The target is the ABC transporter glutamine-binding protein GlnH from Actinomycetes, or possibly one domain of it.

Target sequence: MTNERTGFDVDIARWMAASLGVDPEKIEFQAIASANREQAIVNGDIDYYVGTYSITDKRKEQISFAGPYFVTGQGLLVGADSDIKSVDDLSADTTVCSATGSTPIQNIKTNYPDVPTKEYDTYSKCVEDLKNGQVDAVTTDEAILIGYAAQDPDKLKVVGEPFSEERYGIGLAKGDDALAEYFNTQLTDGGEIWQQIFDNNLGASGVKATQPEVDPIG

Starting nanobody, numbered sequentially along the chain: EVQLVESGGGLVQPGGSLRLSCAASGFSSADDFDSWVRQAPGKGLEWVSYILYDGALINYADSVKGRFTISRDNSKNTLYLQMNSLRAEDTASYYCARARGFPLSYDVWGQGTLVTVSS

This is the structural model for those sequences.
């Protein structure tokens, strides 16, 4: 069955399948609920999984990973003239805005409890308040923030390193070190292919990224 | 559970226009990117456009820039694609799809609506 999906993760998966000599028309993509991803790999229902799948020690108890092939995380958007350079510059005197009920705003409330927060149902309202001086920063996924900064680069900038990193990997059967090493070699040697996949899917959005180094197998 | 249903497809002559709709049911969030993706007969999927939930972040494939306009009406929970200056190569099934966070992969897909551009 020909794969009918598109996107960055899909093209990573197609690259790995092509590297194994798999006919593109024989690749099958399955919808897997997030809670079932490890079980689907363990049961052999899928050969490998690519899909914003963070590498964690807990998951490594059940499966193995190749990668990471992409790193992202929570960032900060501030005014171009702001003295805030990272999340560590936030204080009781700085107000941070994000979306109501979002994971990024809960991270601020949990890990920076002295920092005042403001919430809206859209990031646009946070960005409007940032431009008007009503808040001092906006926080969410760095790729979204880079998109806003690109729209108004004279007034907005993304600052600091991502401070809640997600390292997306390729999930595969536990103990298949040969396949994991093979995929890691394909990623490492294929920096130009990686860049083409990124440019085709994400680069036109204004997002910039560098291919991450793969983790050692183990 | 989010469901997406497309409508508005049909037969149109080259140079004509159509407006596609995608009605969503279920919850939406500020992190949702909604997209149009199309599949020409016998071809693979081609990304067409995306829009962030608040309408602030919009992008288009080079093949459709200047001819297609994506929009959304959050009061109706509906995504739109206005297609102008249609060409034979725009003939495809058009799908709406949703991703949480930047569209690295789409979690929810509609069933599609067929657009045929033919004299």
């Amino acid at each position: 069955m020909t794969n009918e999906r598109t996107g960055f993760d899909v093209d990573i998966a197609r690259w790995m399948a092509a590297s194994l000599g798999v006919d593109p028309e024989k690749i099958e993509f399955q919808a897997i609920a997030s809670a079932n991803r490890e079980q689907a790999i363990v049961n052999g229902d899928i050969d490998y999984y690519v899909g914003t799948y963070s590498i964690t020690d807990k998951r490594k108890e059940q499966i193995s990973f190749a990668g990471p092939y992409f790193v992202t995380g929570q960032g900060l958007l501030v005014g171009a003239d702001s003295d805030i350079k990272s999340v560590d510059d936030l204080s009781a005197d700085t107000t941070v805005c994000s979306a109501t009920g979002s994971t990024p705003i809960q991270n601020i409330k949990t890990n920076y409890p002295d920092v005042p927060t403001k919430e809206y149902d859209t990031y646009s309202k946070c960005v409007e308040d940032l431009k008007n001086g009503q808040v001092d920063a906006v926080t969410t996924d760095e790729a979204i923030l880079i998109g806003y900064a690109a729209q108004d680069p004279d007034k907005l900038k993304v600052v600091g390193e991502p401070f809640s990193e997600e390292r997306y990997g390729i999930g595969l059967a536990k103990g298949d070190d040969a396949l994991a090493e093979y995929f890691n070699t394909q990623l490492t040697d294929g920096g130009e292919i990686w860049q083409q996949i990124f440019d085709n899917n994400l680069g036109a959005s204004g997002v910039k990224a560098t291919q991450p180094e793969v983790d050692p197998i183990g | 559970e989010v469901q997406l249903v497309e409508s508005g497809g049909g037969l149109v002559q080259p140079g004509g226009s159509l407006r596609l709709s995608c009605a969503a049911s279920g919850f939406s969030s500020a992190d949702d990117f909604d997209s149009w993706v199309r599949q020409a007969p016998g071809k693979g999927l081609e990304w067409v456009s995306y829009i962030l939930y608040d309408g602030a972040l919009i992008n288009y494939a080079d093949s459709v820039k200047g001819r297609f306009t994506i929009s959304r009406d959050n009061s109706k929970n509906t995504l739109y694609l206005q297609m102008n200056s249609l060409r034979a190569e725009d003939t495809a099934s058009y799908y709406c799809a949703r991703a949480r966070g930047f569209p690295l992969s789409y979690d929810v897909w509609g069933q599609g609506t067929l657009v045929t551009v033919s004299s």

All the structures and outcomes here were computed, and none was measured in an experiment.

The first mutant combined D to T at position 31 in CDR1, Y to F at position 50 in CDR2 and L to A at position 104 in CDR3. The model could not place the starting nanobody reliably, so the old residues had no known contacts. Computed binding went down. The mutant had no dependable pose either, leaving nothing to explain the loss, and the starting design remained the running best.

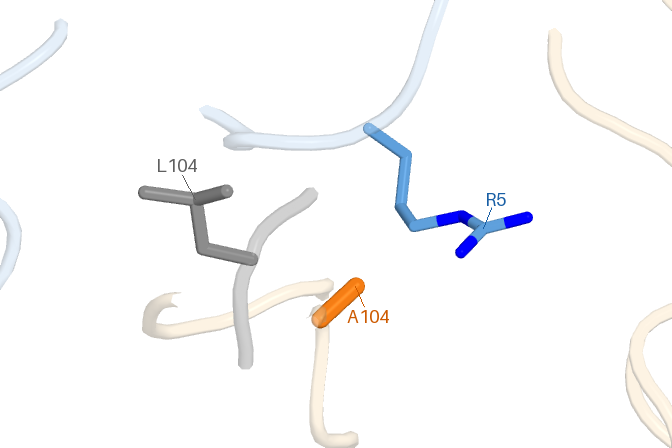
L to A at position 104 near the target's R5, with the old binder laid onto the new pose, the old side chain in gray, the new one in orange and target residues in blue. The close-ups each come from a single predicted structure, whose polar contacts are dashed; some don't hold up in repeat predictions, and the text doesn't count them.

Next came F to L at position 102 in CDR3, another residue with no known contacts. This mutant was more likely to bind, by the model, and became the running best. A credible pose emerged, with L102 against the target's F70 and L202. A flexible aliphatic side chain may settle into this hydrophobic patch more easily than a rigid ring.

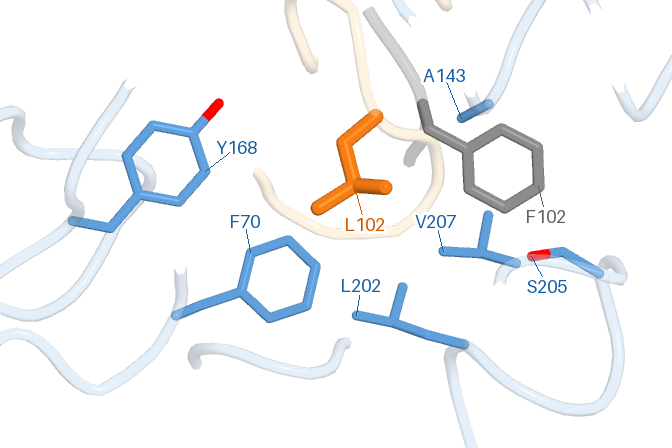
F to L at position 102, with the target's F70, A143, L202 and V207.

One residue earlier, G to D at position 101 replaced a glycine that grazed the target's D141, A143 and I144. The result was a large predicted loss, and the mutation was dropped. No reliable pose remained. There may be little room for a side chain here, and a carboxylate beside the target's D141 would probably add repulsion.

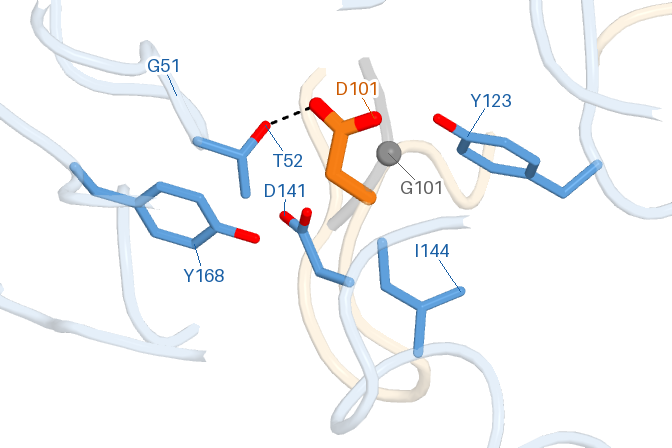
G to D at position 101, with the target's Y123, D141 and I144.

In CDR2, L to I at position 57 altered a residue nestled against the target's I144, G147, Y148 and Q151. Predicted affinity decreased sharply, so leucine stayed. The model could no longer place the binder with confidence. Isoleucine is just as large and greasy but branches nearer the backbone, which suggests that this helical surface is particular about shape.

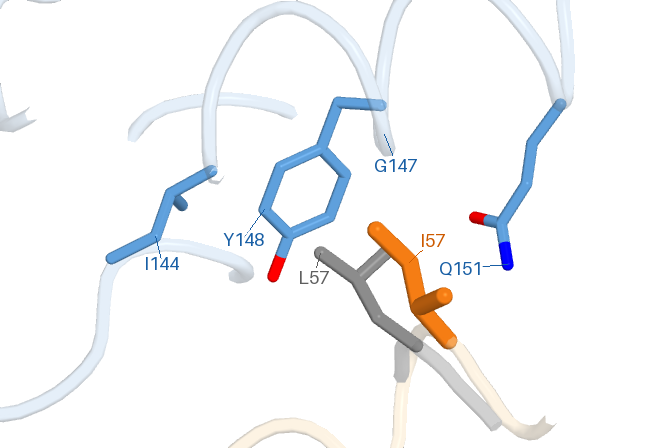
L to I at position 57, laid onto the earlier pose beside the target's I144, G147, Y148 and Q151.

D to Q at position 107 removed a CDR3 charge that lay in light contact with the target's I32, S34, G51 and T52. Computed binding was about the same, and the running best was kept. The pose shifted, with Q107 brushing the target's R5 and T52 and the binder's W109 coming to rest on the target's T6. One set of peripheral contacts had apparently been traded for another.

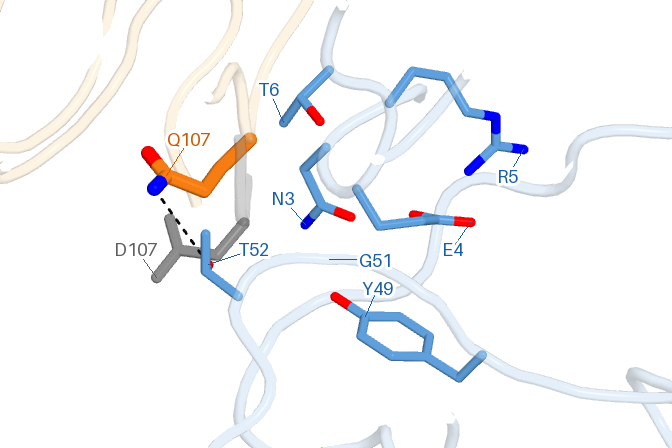
D to Q at position 107, with the target's R5, T6, G51 and T52.

Another mutant joined D to G at position 31, L to I at position 57 and L to V at position 102. D31 had rested on the target's Y123, close to the like-charged D141, while L57 lay on the helix around Y148 and L102 on F70 and L202. The modelled interaction got much weaker, and all three mutations were discarded. There was no trustworthy pose. Isoleucine at 57 had been damaging alone and could account for this, so little can be concluded about the other two.

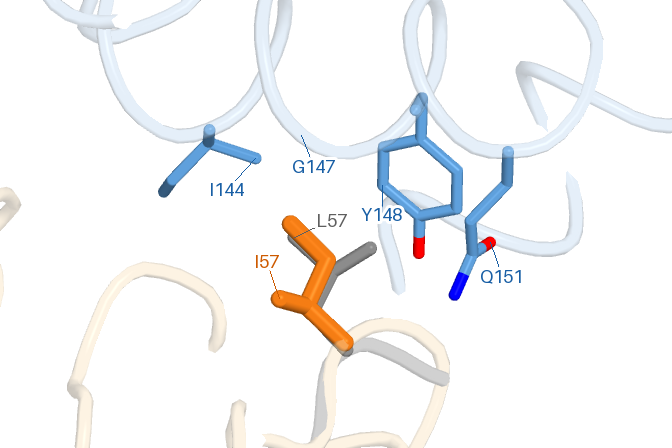
L to I at position 57, laid onto the earlier pose with the target's I144, G147, Y148 and Q151.

L to W at position 102 put the largest aromatic side chain where leucine met the target's F70 and L202. Predicted affinity decreased, and leucine was retained. The model lost confidence in the pose, as with the original phenylalanine, hinting that a ring suited this version of the loop less well.

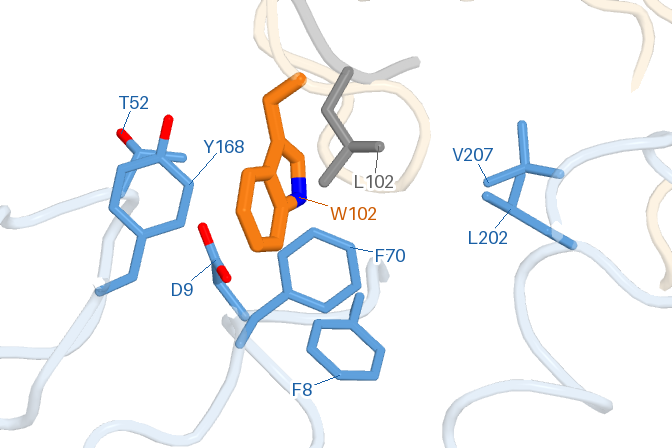
L to W at position 102, with the target's F70, Y168, L202 and V207.

D to E at position 31, S to L at position 105 and D to Q at position 107 were then made together. D31 sat on the target's Y123 near D141, S105 hydrogen-bonded to the target's D9, and D107 made only glancing contacts around T52. This brought a large predicted gain and a new running best.

In a shifted pose, E31 hydrogen-bonded to the target's Y123 and packed against both it and I144, though still near D141. L105 lay against the target's F8, T52, F70 and L202, and Q107 against T52. The binder's P103 and L104 picked up the target's S205 and A204 respectively, while L104 lost a backbone hydrogen bond to F8. Glutamate's longer reach and leucine's hydrophobic packing are both plausible contributors. Glutamine alone had made little difference, but the credit cannot be divided within this combination.

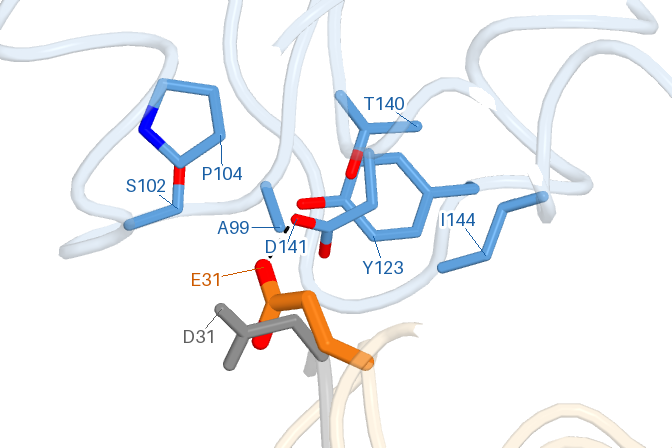
D to E at position 31, with the target's Y123, D141 and I144.

Back in CDR2, A to D at position 56 changed a residue that touched the target's Y148 and hydrogen-bonded through its backbone to Q151. Predicted affinity hardly moved, and alanine stayed. D56 kept the packing and formed a hydrogen bond to the target's Y148, but the bond to Q151 was gone. The exchange seems to have been roughly even.

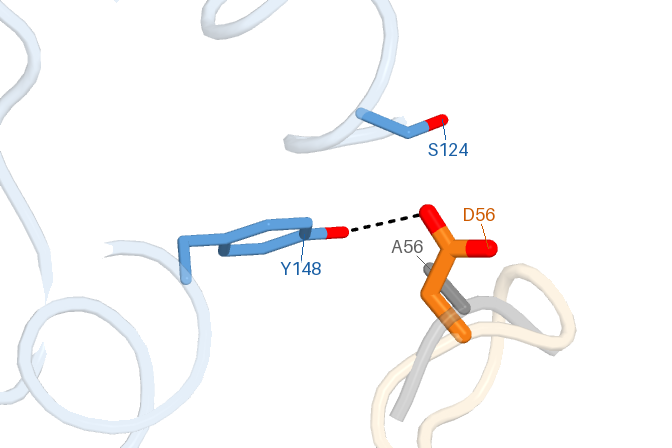
A to D at position 56, with the target's S124 and Y148.

R to H at position 100 involved a CDR3 residue with no lasting contact with the target. The modelled interaction got stronger, and this mutant took over as the running best. Histidine made no lasting contact either, so the effect was probably indirect, perhaps through the shape of the loop. The binder's L104 took over contact with the target's L202 from L105, and E31 was no longer close to the target's D141, which may have eased repulsion.

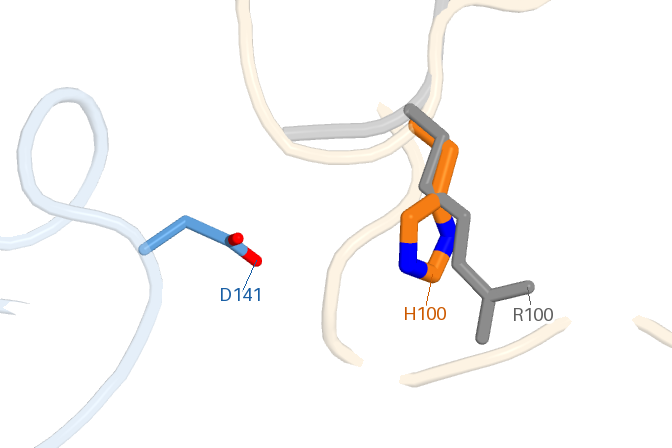
R to H at position 100, with the target's D141.

With P to I at position 103, the loop gave up a proline that leaned on the target's S205. The mutant was far less likely to bind, by the model, and was set aside. It had no reliable pose. Proline restricts the backbone and may hold the neighbouring leucines in position, which isoleucine could not do in the same way.

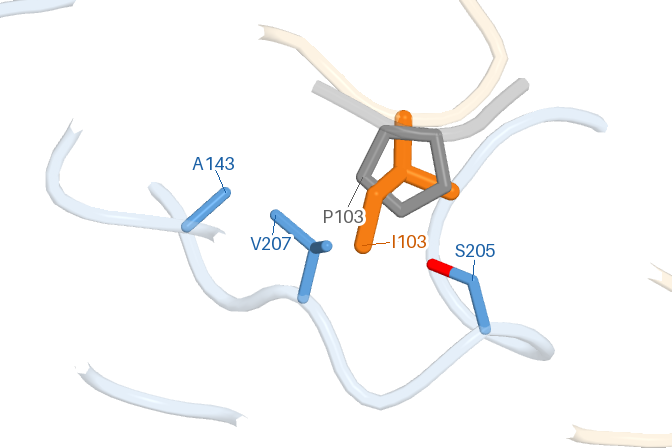
P to I at position 103, with the target's A143, S205 and V207.

A further CDR3 mutant carried L to W at position 102, L to T at position 104 and Y to F at position 106. L102 had been packing against the target's F70 and V207, and L104 against L202 and A204, while Y106 had no consistent partner. Computed binding went down, leaving the running best unchanged.

This time W102 did find room, touching the target's F70, T72, A143, V207 and A209 and hydrogen-bonding to T72. T104 stayed against the target's L202 and hydrogen-bonded to the backbone of N201 and L202, while F106 skimmed T6. The binder's Y50 also gained packing and a hydrogen bond with the target's S205. These extra contacts do not explain the loss, and no single mutation can be blamed, although tryptophan had also fared poorly alone.

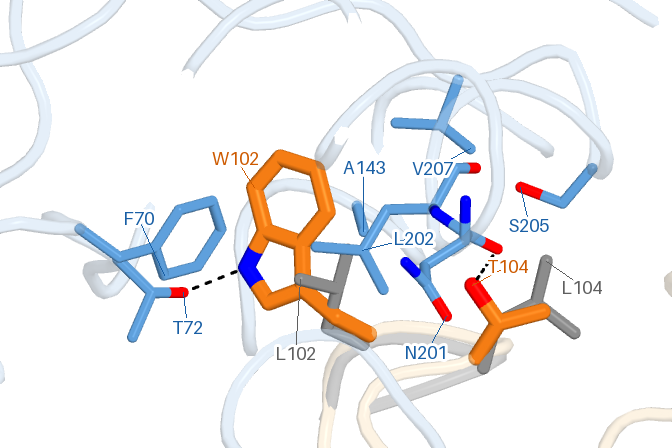
L to W at position 102 and L to T at position 104, with the target's F70, T72, N201, L202 and V207.

G to R at position 101 placed a positive charge where glycine lightly touched the target's D141, A143 and I144. Predicted affinity decreased steeply, and glycine was kept. No dependable pose was found, despite the acidic neighbour. Since both charges had done badly here, the likelier requirement is glycine's small size or its backbone freedom.

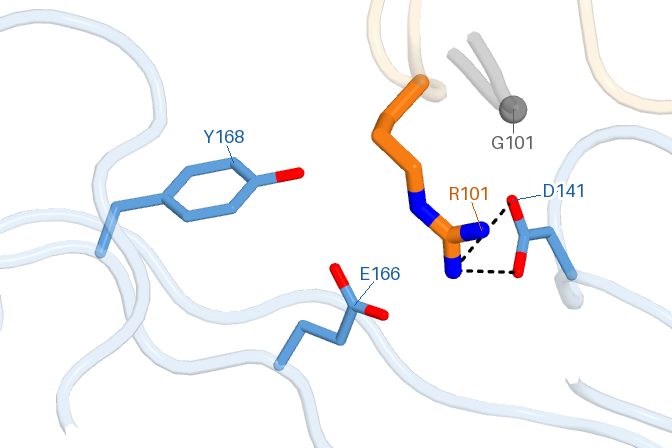
G to R at position 101, with the target's D141, E166 and Y168.

Y to I at position 50 replaced a CDR2 ring that only brushed the target's A204 and S205. A large predicted loss followed, so tyrosine stayed. I50 had no stable contact with the target. The binder's L102 lost the target's V207, while L104 and L105 gained N201 and D9 respectively. These small changes hardly account for the drop, though the tyrosine may help support CDR3.

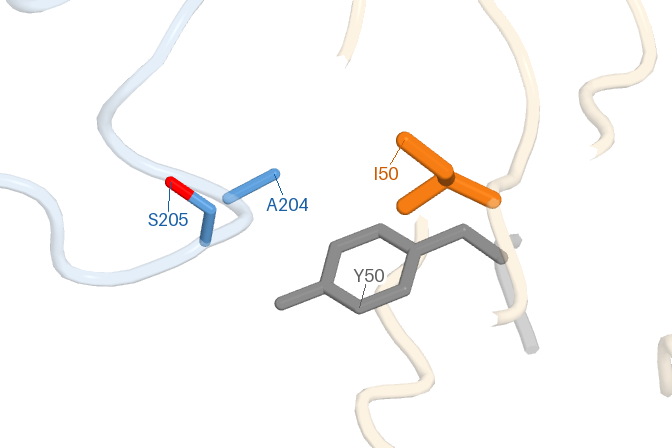
Y to I at position 50, with the target's A204 and S205.

L to H at position 57 put a polar ring in place of the leucine lying on the target's I144, G147, Y148 and Q151. Computed binding went down a long way, and the mutation was not kept. The pose again became uncertain. Together with the isoleucine result, this suggests that the site favors leucine's shape as well as its hydrophobicity.

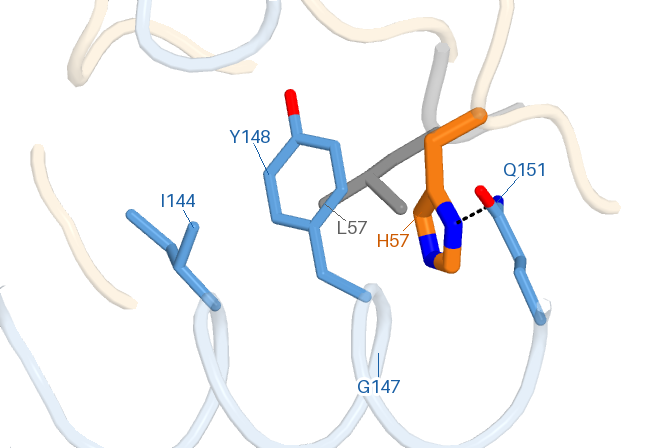
L to H at position 57, with the target's I144, G147, Y148 and Q151.

The best design overall carried D to E at position 31, R to H at position 100, F to L at position 102, S to L at position 105 and D to Q at position 107. By the model, it was far more likely to bind than the starting nanobody, and its interface was confidently placed.

Final sequence: EVQLVESGGGLVQPGGSLRLSCAASGFSSAEDFDSWVRQAPGKGLEWVSYILYDGALINYADSVKGRFTISRDNSKNTLYLQMNSLRAEDTASYYCARAHGLPLLYQVWGQGTLVTVSS

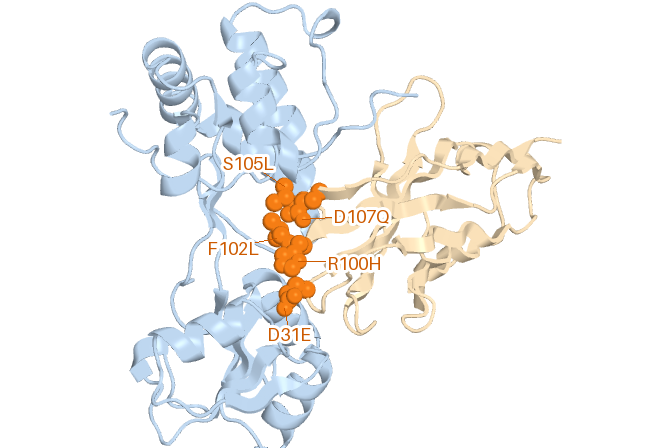
The whole final complex, with the target in pale blue, the binder in pale orange and the side chains that differ from the start as orange spheres.

For this target, the predictions favor a CDR3 rich in leucine, with the binder's L102 on the target's F70 and V207, L104 on L202 and A204, and L105 on F8 and T52. Glycine at 101 and proline at 103 appear to support that arrangement, and histidine is preferred to arginine at 100. In CDR2, they favor leucine at 57 against the target's I144, G147, Y148 and Q151, and tyrosine at 50 despite its slight contact. The binder's E31 hydrogen-bonds to the target's Y123, and D54 to S124 and Y148, although the first was never tested alone and the second was never varied.

Positions 56 and 107 each tolerated a polar substitution. The predictions argue against charged side chains at 101, aromatic rings at 102, isoleucine at 50 or 103, and isoleucine or histidine at 57. They also caution against judging by contacts alone, since added hydrogen bonds did not always bring a predicted gain.